Our target is a DUF971 domain-containing protein from a Chloroflexota bacterium.

Here is its sequence: MMAAELGVENVELSAEGVTIHWTDGHTCFYTGKYLRINCACAECVEEWTNRKLLDPATIDANIMALDYLKIGRYALQFLWSDGHYTGIYPFTMLRMLCQHVDDEG

And here is the starting binder, a nanobody, numbered sequentially along the chain: EVQLQESGGGLVQAGGSLRLSCAASGRTFSGNFMGWFRQAPGKEREFVAEIELSDGSTYYADSVKGRFTISRDNAKNTVYLQMNSLKPEDTAVYYCAAWSLTYYYNLYWGQGTQVTVSS

Predicted complex (target, then binder):
């Protein structure tokens, strides 16, 4: 993991998606489906190959994050409206995903 | 599958101490971290402490810093939470957790152990 000290100031959950305000002043927005299909837990991604096990077509377009929990210093967990909860999202991953889709946020 | 089993909870007087244990078992555990969370009645689960398995570095929530110590044994499949100077507000179910930030990003939970601190 890179040693950059990324911190989360605030997380806002809505039907439109997830907004993260970072301590460095950056703001990122993620639609629920975009964030959900990028889950990298062992149910969603094959270990060792990183092949995607989750079929994005099975994820409801209106899926939303119902709750979140900060996991240690470096990650968030989301509880999804489809009941999925096993994945965590490192802050570095969340920043990388923001850079790839920030045309909307 | 990774399985986590907590032990060591119980009833203790304020000012007292308890030591919680968490044993990890199952297939080869490839996670980076083990740690402890707690959930008091009517409250959301909150972070307590973590230890990075590669180098033993630790991190604590402000509410427990200086009173609680997370450690692991030489076999590295068991972590401990030494809880000193316990207060009634430490009363909660304590959950062991294990997670990975390097290959795949999983979080595993134990079943929890009750800690009750009486005044």

Every structure and binding change you will meet is computed, and none has been measured.

We begin with N106T in the binder's CDR3, which brings a predicted gain in affinity. The asparagine lies against target C41 and A42 and hydrogen-bonds to the A42 backbone. Threonine keeps that bond and the C41 contact, while binder L101 slips away from target I88. The contacts don't explain the gain, though a branched side chain might steady the loop. This variant becomes the template, the best design so far, on which we build.

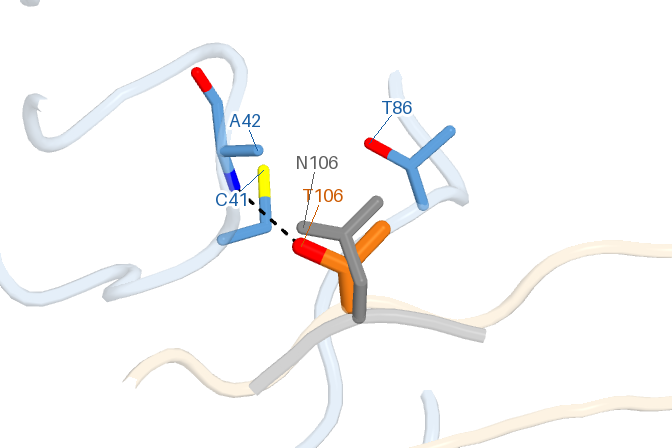
N106T beside target C41, A42 and T86, with the old side chain in gray, the new one in orange and target residues in blue. These views use one predicted model apiece and draw its polar contacts as dashes; the text goes by what most predictions agree on, which may be fewer bonds.

The binder bearing S30N, in CDR1, is predicted to stick about as well as the template. Serine only grazes target E47, and asparagine finds no lasting partner. Elsewhere, binder E50 gains a salt bridge to target R73 and binder L101 returns to target I88, without clear benefit. We keep serine.

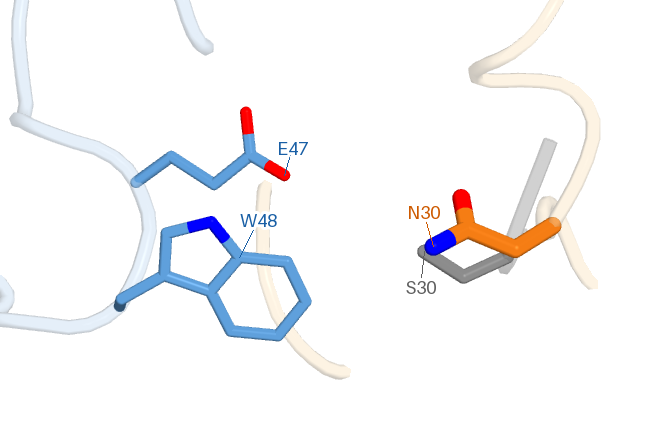
S30N with target E47 and W48.

Now take Y59R in CDR2, which is expected to bind far less tightly than the template. The tyrosine rests against target R73, whereas the variant cannot be placed on the target with confidence. An aromatic ring is a good partner for arginine, and replacing it with a second positive charge plausibly trades packing for repulsion. Tyrosine stays.

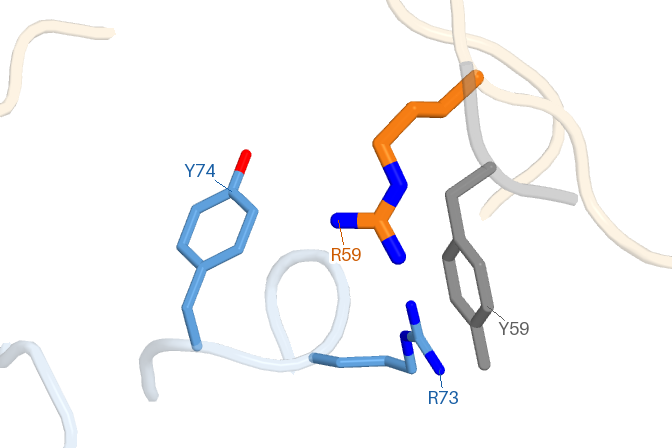
Y59R with target R73 and Y74.

Relative to the template, F33Y in CDR1 seems to leave predicted complex formation about the same. Phenylalanine has no steady target contact in this template, and tyrosine merely brushes target Y74, so the added hydroxyl appears to have little to do. The bridge from binder E50 to target R73 turns up again, but we leave the swap behind.

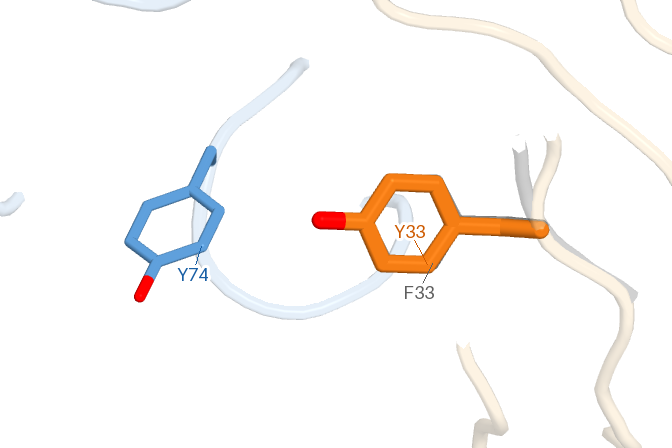
F33Y with target Y74.

In the L107F variant, back in CDR3, modelled recognition of the target is far poorer. Leucine nestles among target I71, Q77 and I88, while its backbone hydrogen-bonds to the backbone of target T86. With phenylalanine, no reliable arrangement emerges. Both side chains are hydrophobic, which suggests that shape matters and the ring fits badly. Leucine stays.

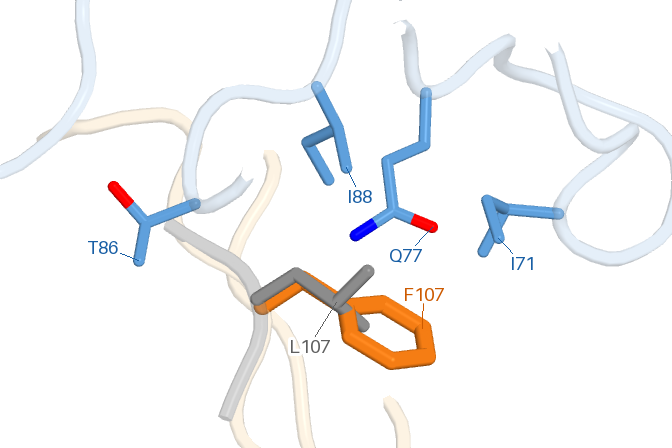
L107F with target I71, Q77, T86 and I88.

With L101A in place, also in CDR3, predicted binding falls steeply. Leucine leans on the ring of target Y74, while alanine only skims target P90. Binder E50 picks up target G72 and the R73 salt bridge, but this apparently cannot make up for the lost hydrophobic packing. We drop the swap.

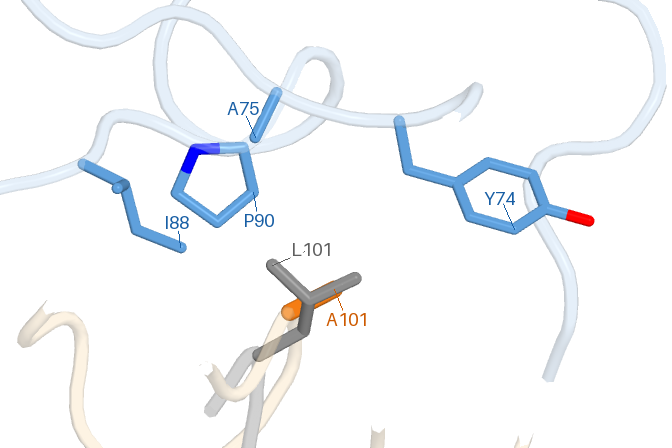
L101A with target Y74, A75, I88 and P90.

The next step, Y105D, gives a large computed loss in affinity. This CDR3 tyrosine makes backbone-to-backbone hydrogen bonds with target A40 and I88, and packs against both, as well as target P90 and M93. The aspartate variant has no dependable placement. A short, charged side chain probably cannot cover that nonpolar surface, so we retain tyrosine.

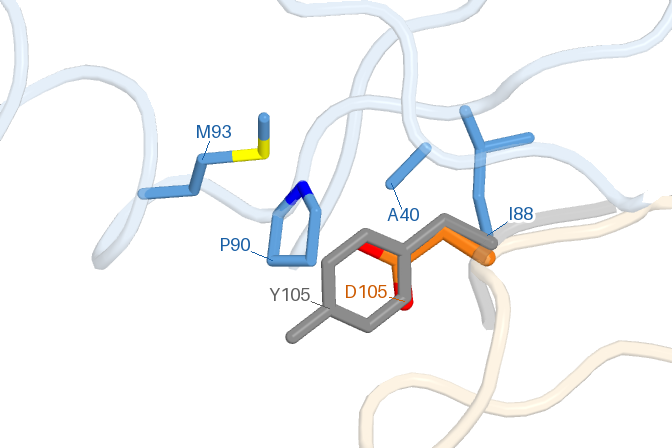
Y105D with target A40, I88, P90 and M93.

The binder bearing Y59T is predicted to stick less well than the template. Threonine still touches target R73, and binder L101 regains target I88. Keeping a contact need not preserve its value, though: threonine likely offers the arginine less surface than a broad ring does. The template stands.

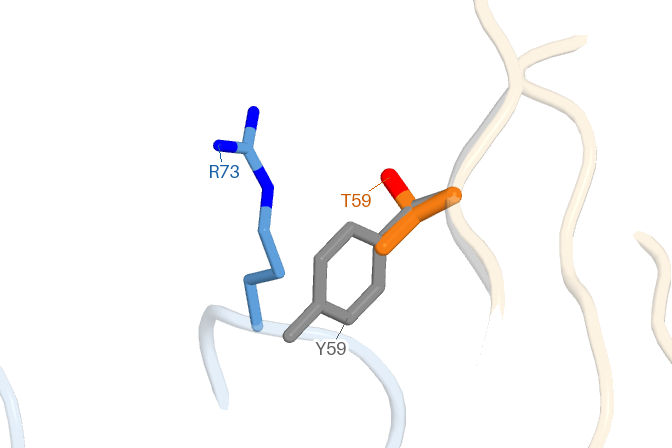
Y59T with target R73.

Taken alone, L107K is expected to bind far less tightly than the template, and its position on the target becomes uncertain. Lysine would bring a charge to where leucine meets target I71 and I88. Stripping water from that charge is presumably costly, and we keep leucine.

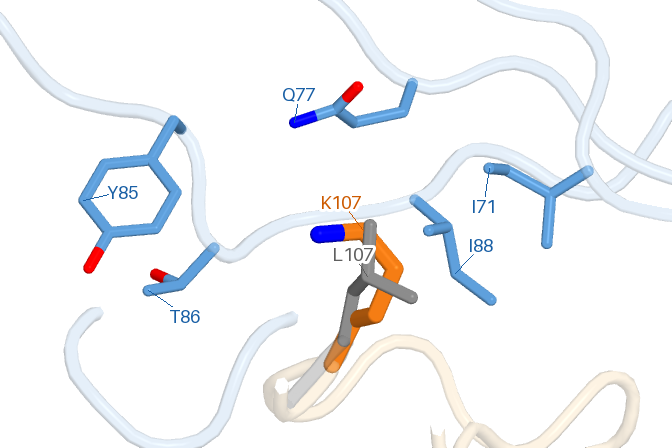
L107K laid onto the earlier design's pose, with target I71, Q77, Y85, T86 and I88.

S100D, in CDR3, seems to leave modelled complex formation largely unaffected. Serine and aspartate alike scarcely reach target I88. Binder E50 and L101 gain contacts with target G72 and I88, respectively, while binder Y105 loses its backbone bond to target A40. The charge is perhaps tolerated because this position is so lightly engaged. Serine remains.

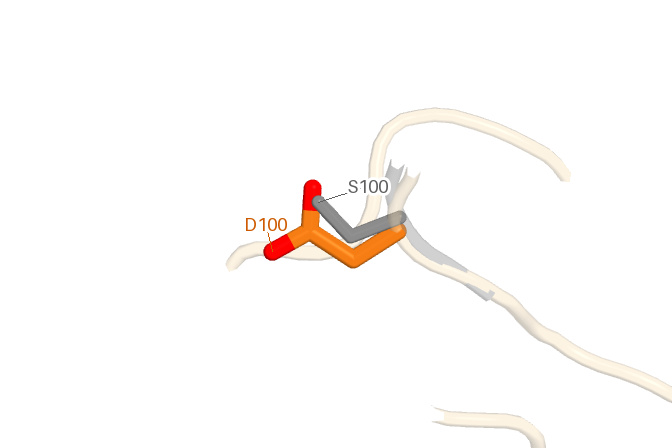
S100D, with no target residue close enough to be drawn.

In the W99V variant, predicted recognition is much poorer than in the template. This CDR3 tryptophan spans target I71 and I88, the same pair that binder L107 touches. With valine we get no trustworthy complex. Valine is hydrophobic too, but probably too small to bridge the two isoleucines, so tryptophan stays.

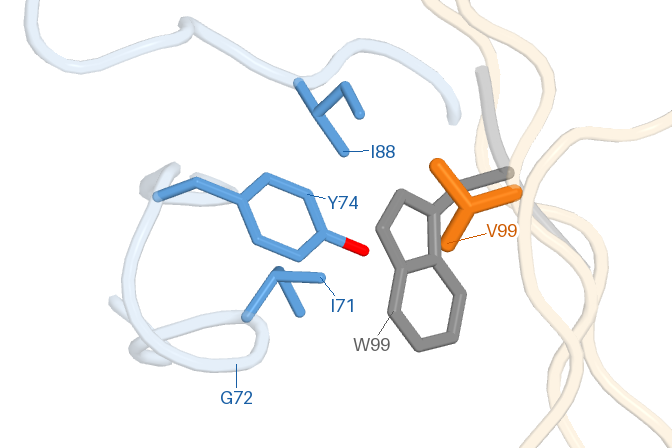
W99V with target I71, G72, Y74 and I88.

With Y59Q in place, computed binding drops sharply, and the binder has no convincing placement. Glutamine is neutral, so charge repulsion cannot be the whole story at this position. Arginine, threonine and glutamine all remove the ring that lies on target R73, and that is the likeliest common cause. We hold on to tyrosine.

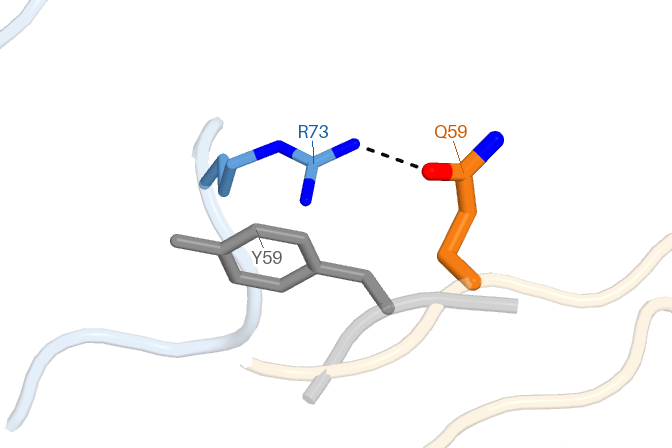
Y59Q with target R73.

Variant L107H shows a large predicted loss in affinity. Leucine's seat among target I71, Q77 and I88 gives way to a complex too uncertain to read. Histidine is both flat and polar, and either property could be at fault. The template is unchanged.

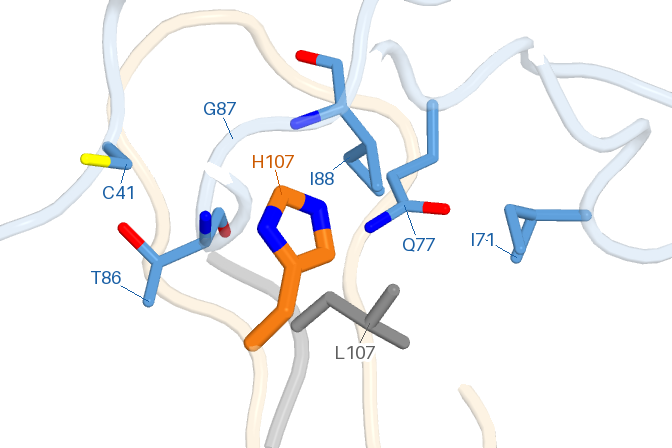
L107H laid onto the earlier design's pose, with target C41, I71, Q77, T86, G87 and I88.

The binder bearing L107Y is predicted to stick far worse than the template, again without a reliable placement. Tyrosine echoes phenylalanine and histidine, strengthening the inference that the space beside target I71 and I88 does not suit a ring. We set this swap aside.

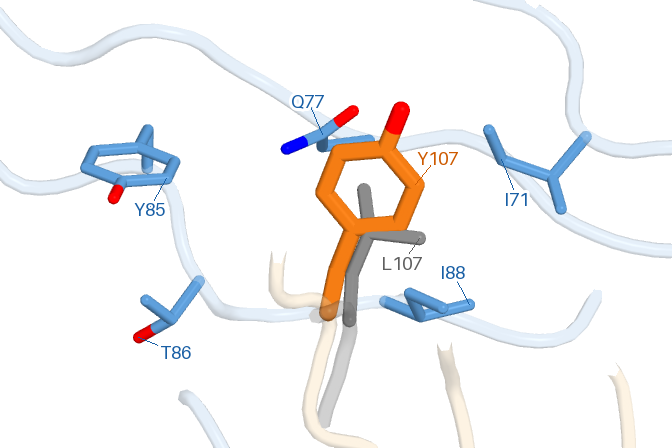
L107Y with target I71, Q77, Y85, T86 and I88.

On its own, L107I may well bind more tightly than the template, according to the prediction. Isoleucine keeps leucine's contacts with target I71, Q77 and I88 and the backbone bond to T86, and it adds packing against T86. Next door, binder T106 shifts its hydrogen bond from the backbone of target A42 to that of T86, while settling against A42. Binder L101 also recovers target I88.

Isoleucine has leucine's size and nonpolar character but branches closer to the backbone, which seems to suit a site where rings and a charge fare badly. The template now carries N106T+L107I.

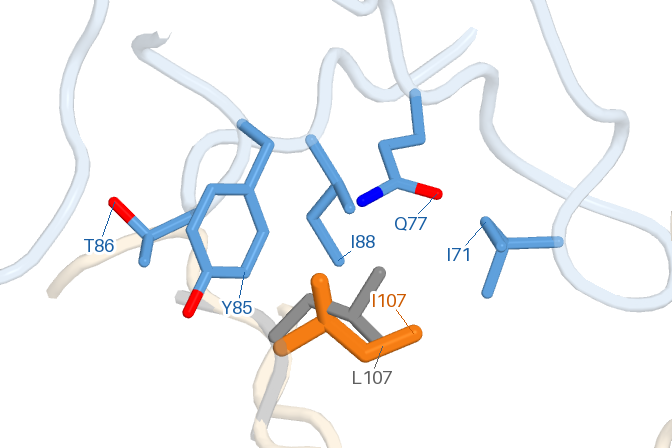
L107I with target I71, Q77, Y85, T86 and I88.

Relative to that template, Y104L in CDR3 is predicted to favor complex formation. Tyrosine lies against target A42 and E47, and leucine keeps both while also reaching V45, a natural partner for an aliphatic side chain. Its binder neighbor Y103 gains hydrogen bonds to the target's W48 backbone and to N50. Binder T106 moves its hydrogen bond back from target T86 to A42 and gives up its packing there.

The benefit could come from the new hydrophobic contact, the reseated loop, or both. We carry Y104L into the template.

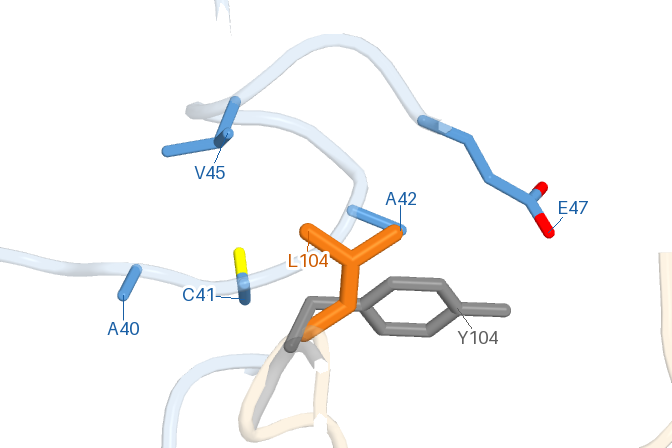
Y104L with target A40, C41, A42, V45 and E47.

In the Y105E variant, modelled recognition is poorer than in the template. Glutamate preserves the backbone bonds to target A40 and I88 and still lies against I88 and P90, but loses tyrosine's packing with A40 and M93. Binder L101 shifts from target I88 to P90, and binder T106 gains contact with target T86. Glutamate's extra length may make it less disruptive than aspartate, although the templates differ. Neither acid seems able to replace the ring, and we keep tyrosine.

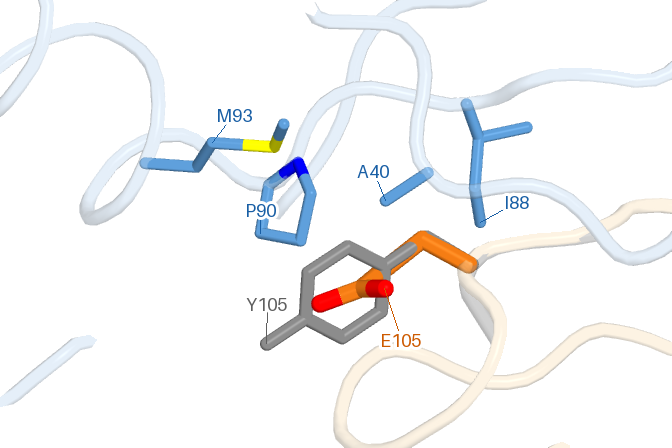
Y105E with target A40, I88, P90 and M93.

That leaves Y104L+N106T+L107I as the best design overall, with a confidently modelled interface and far better predicted binding than the start.

Here is its sequence: EVQLQESGGGLVQAGGSLRLSCAASGRTFSGNFMGWFRQAPGKEREFVAEIELSDGSTYYADSVKGRFTISRDNAKNTVYLQMNSLKPEDTAVYYCAAWSLTYLYTIYWGQGTQVTVSS

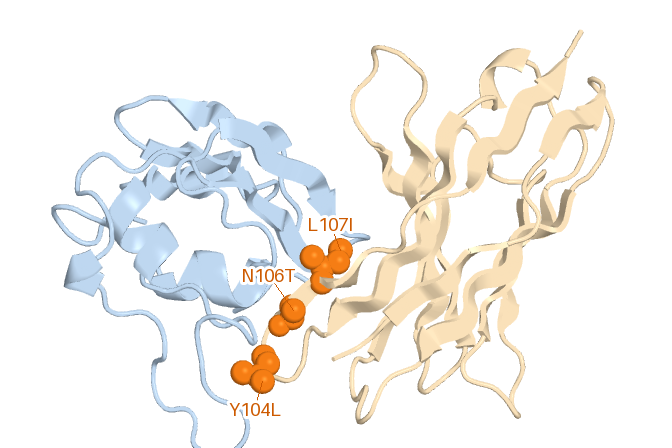
The whole final complex, with the target in pale blue, the binder in pale orange and the side chains of Y104L+N106T+L107I as orange spheres.

So what does this target want from a binder? The predictions favor a CDR3 that hydrogen-bonds to the target backbone at A40, A42, T86 and I88, and covers the nearby nonpolar surface with well-fitted side chains. On the binder, that means a large ring at W99, leucine's reach at 101, leucine at 104, tyrosine at 105, threonine at 106 and isoleucine at 107. In CDR2, they favor the ring of Y59 against target R73. Binder Y103 and framework residues F37, R45, F47 and W109 also touch the target, but no step tests them.

The swaps at binder positions 30, 33 and 100 make little predicted difference, and a new salt bridge is no guarantee of a gain. The predictions argue against shrinking W99 or L101, removing the ring at 59, placing an acid at 105, or putting a ring or a positive charge at 107. What they reward are modest, uncharged changes of shape where CDR3 already meets the target.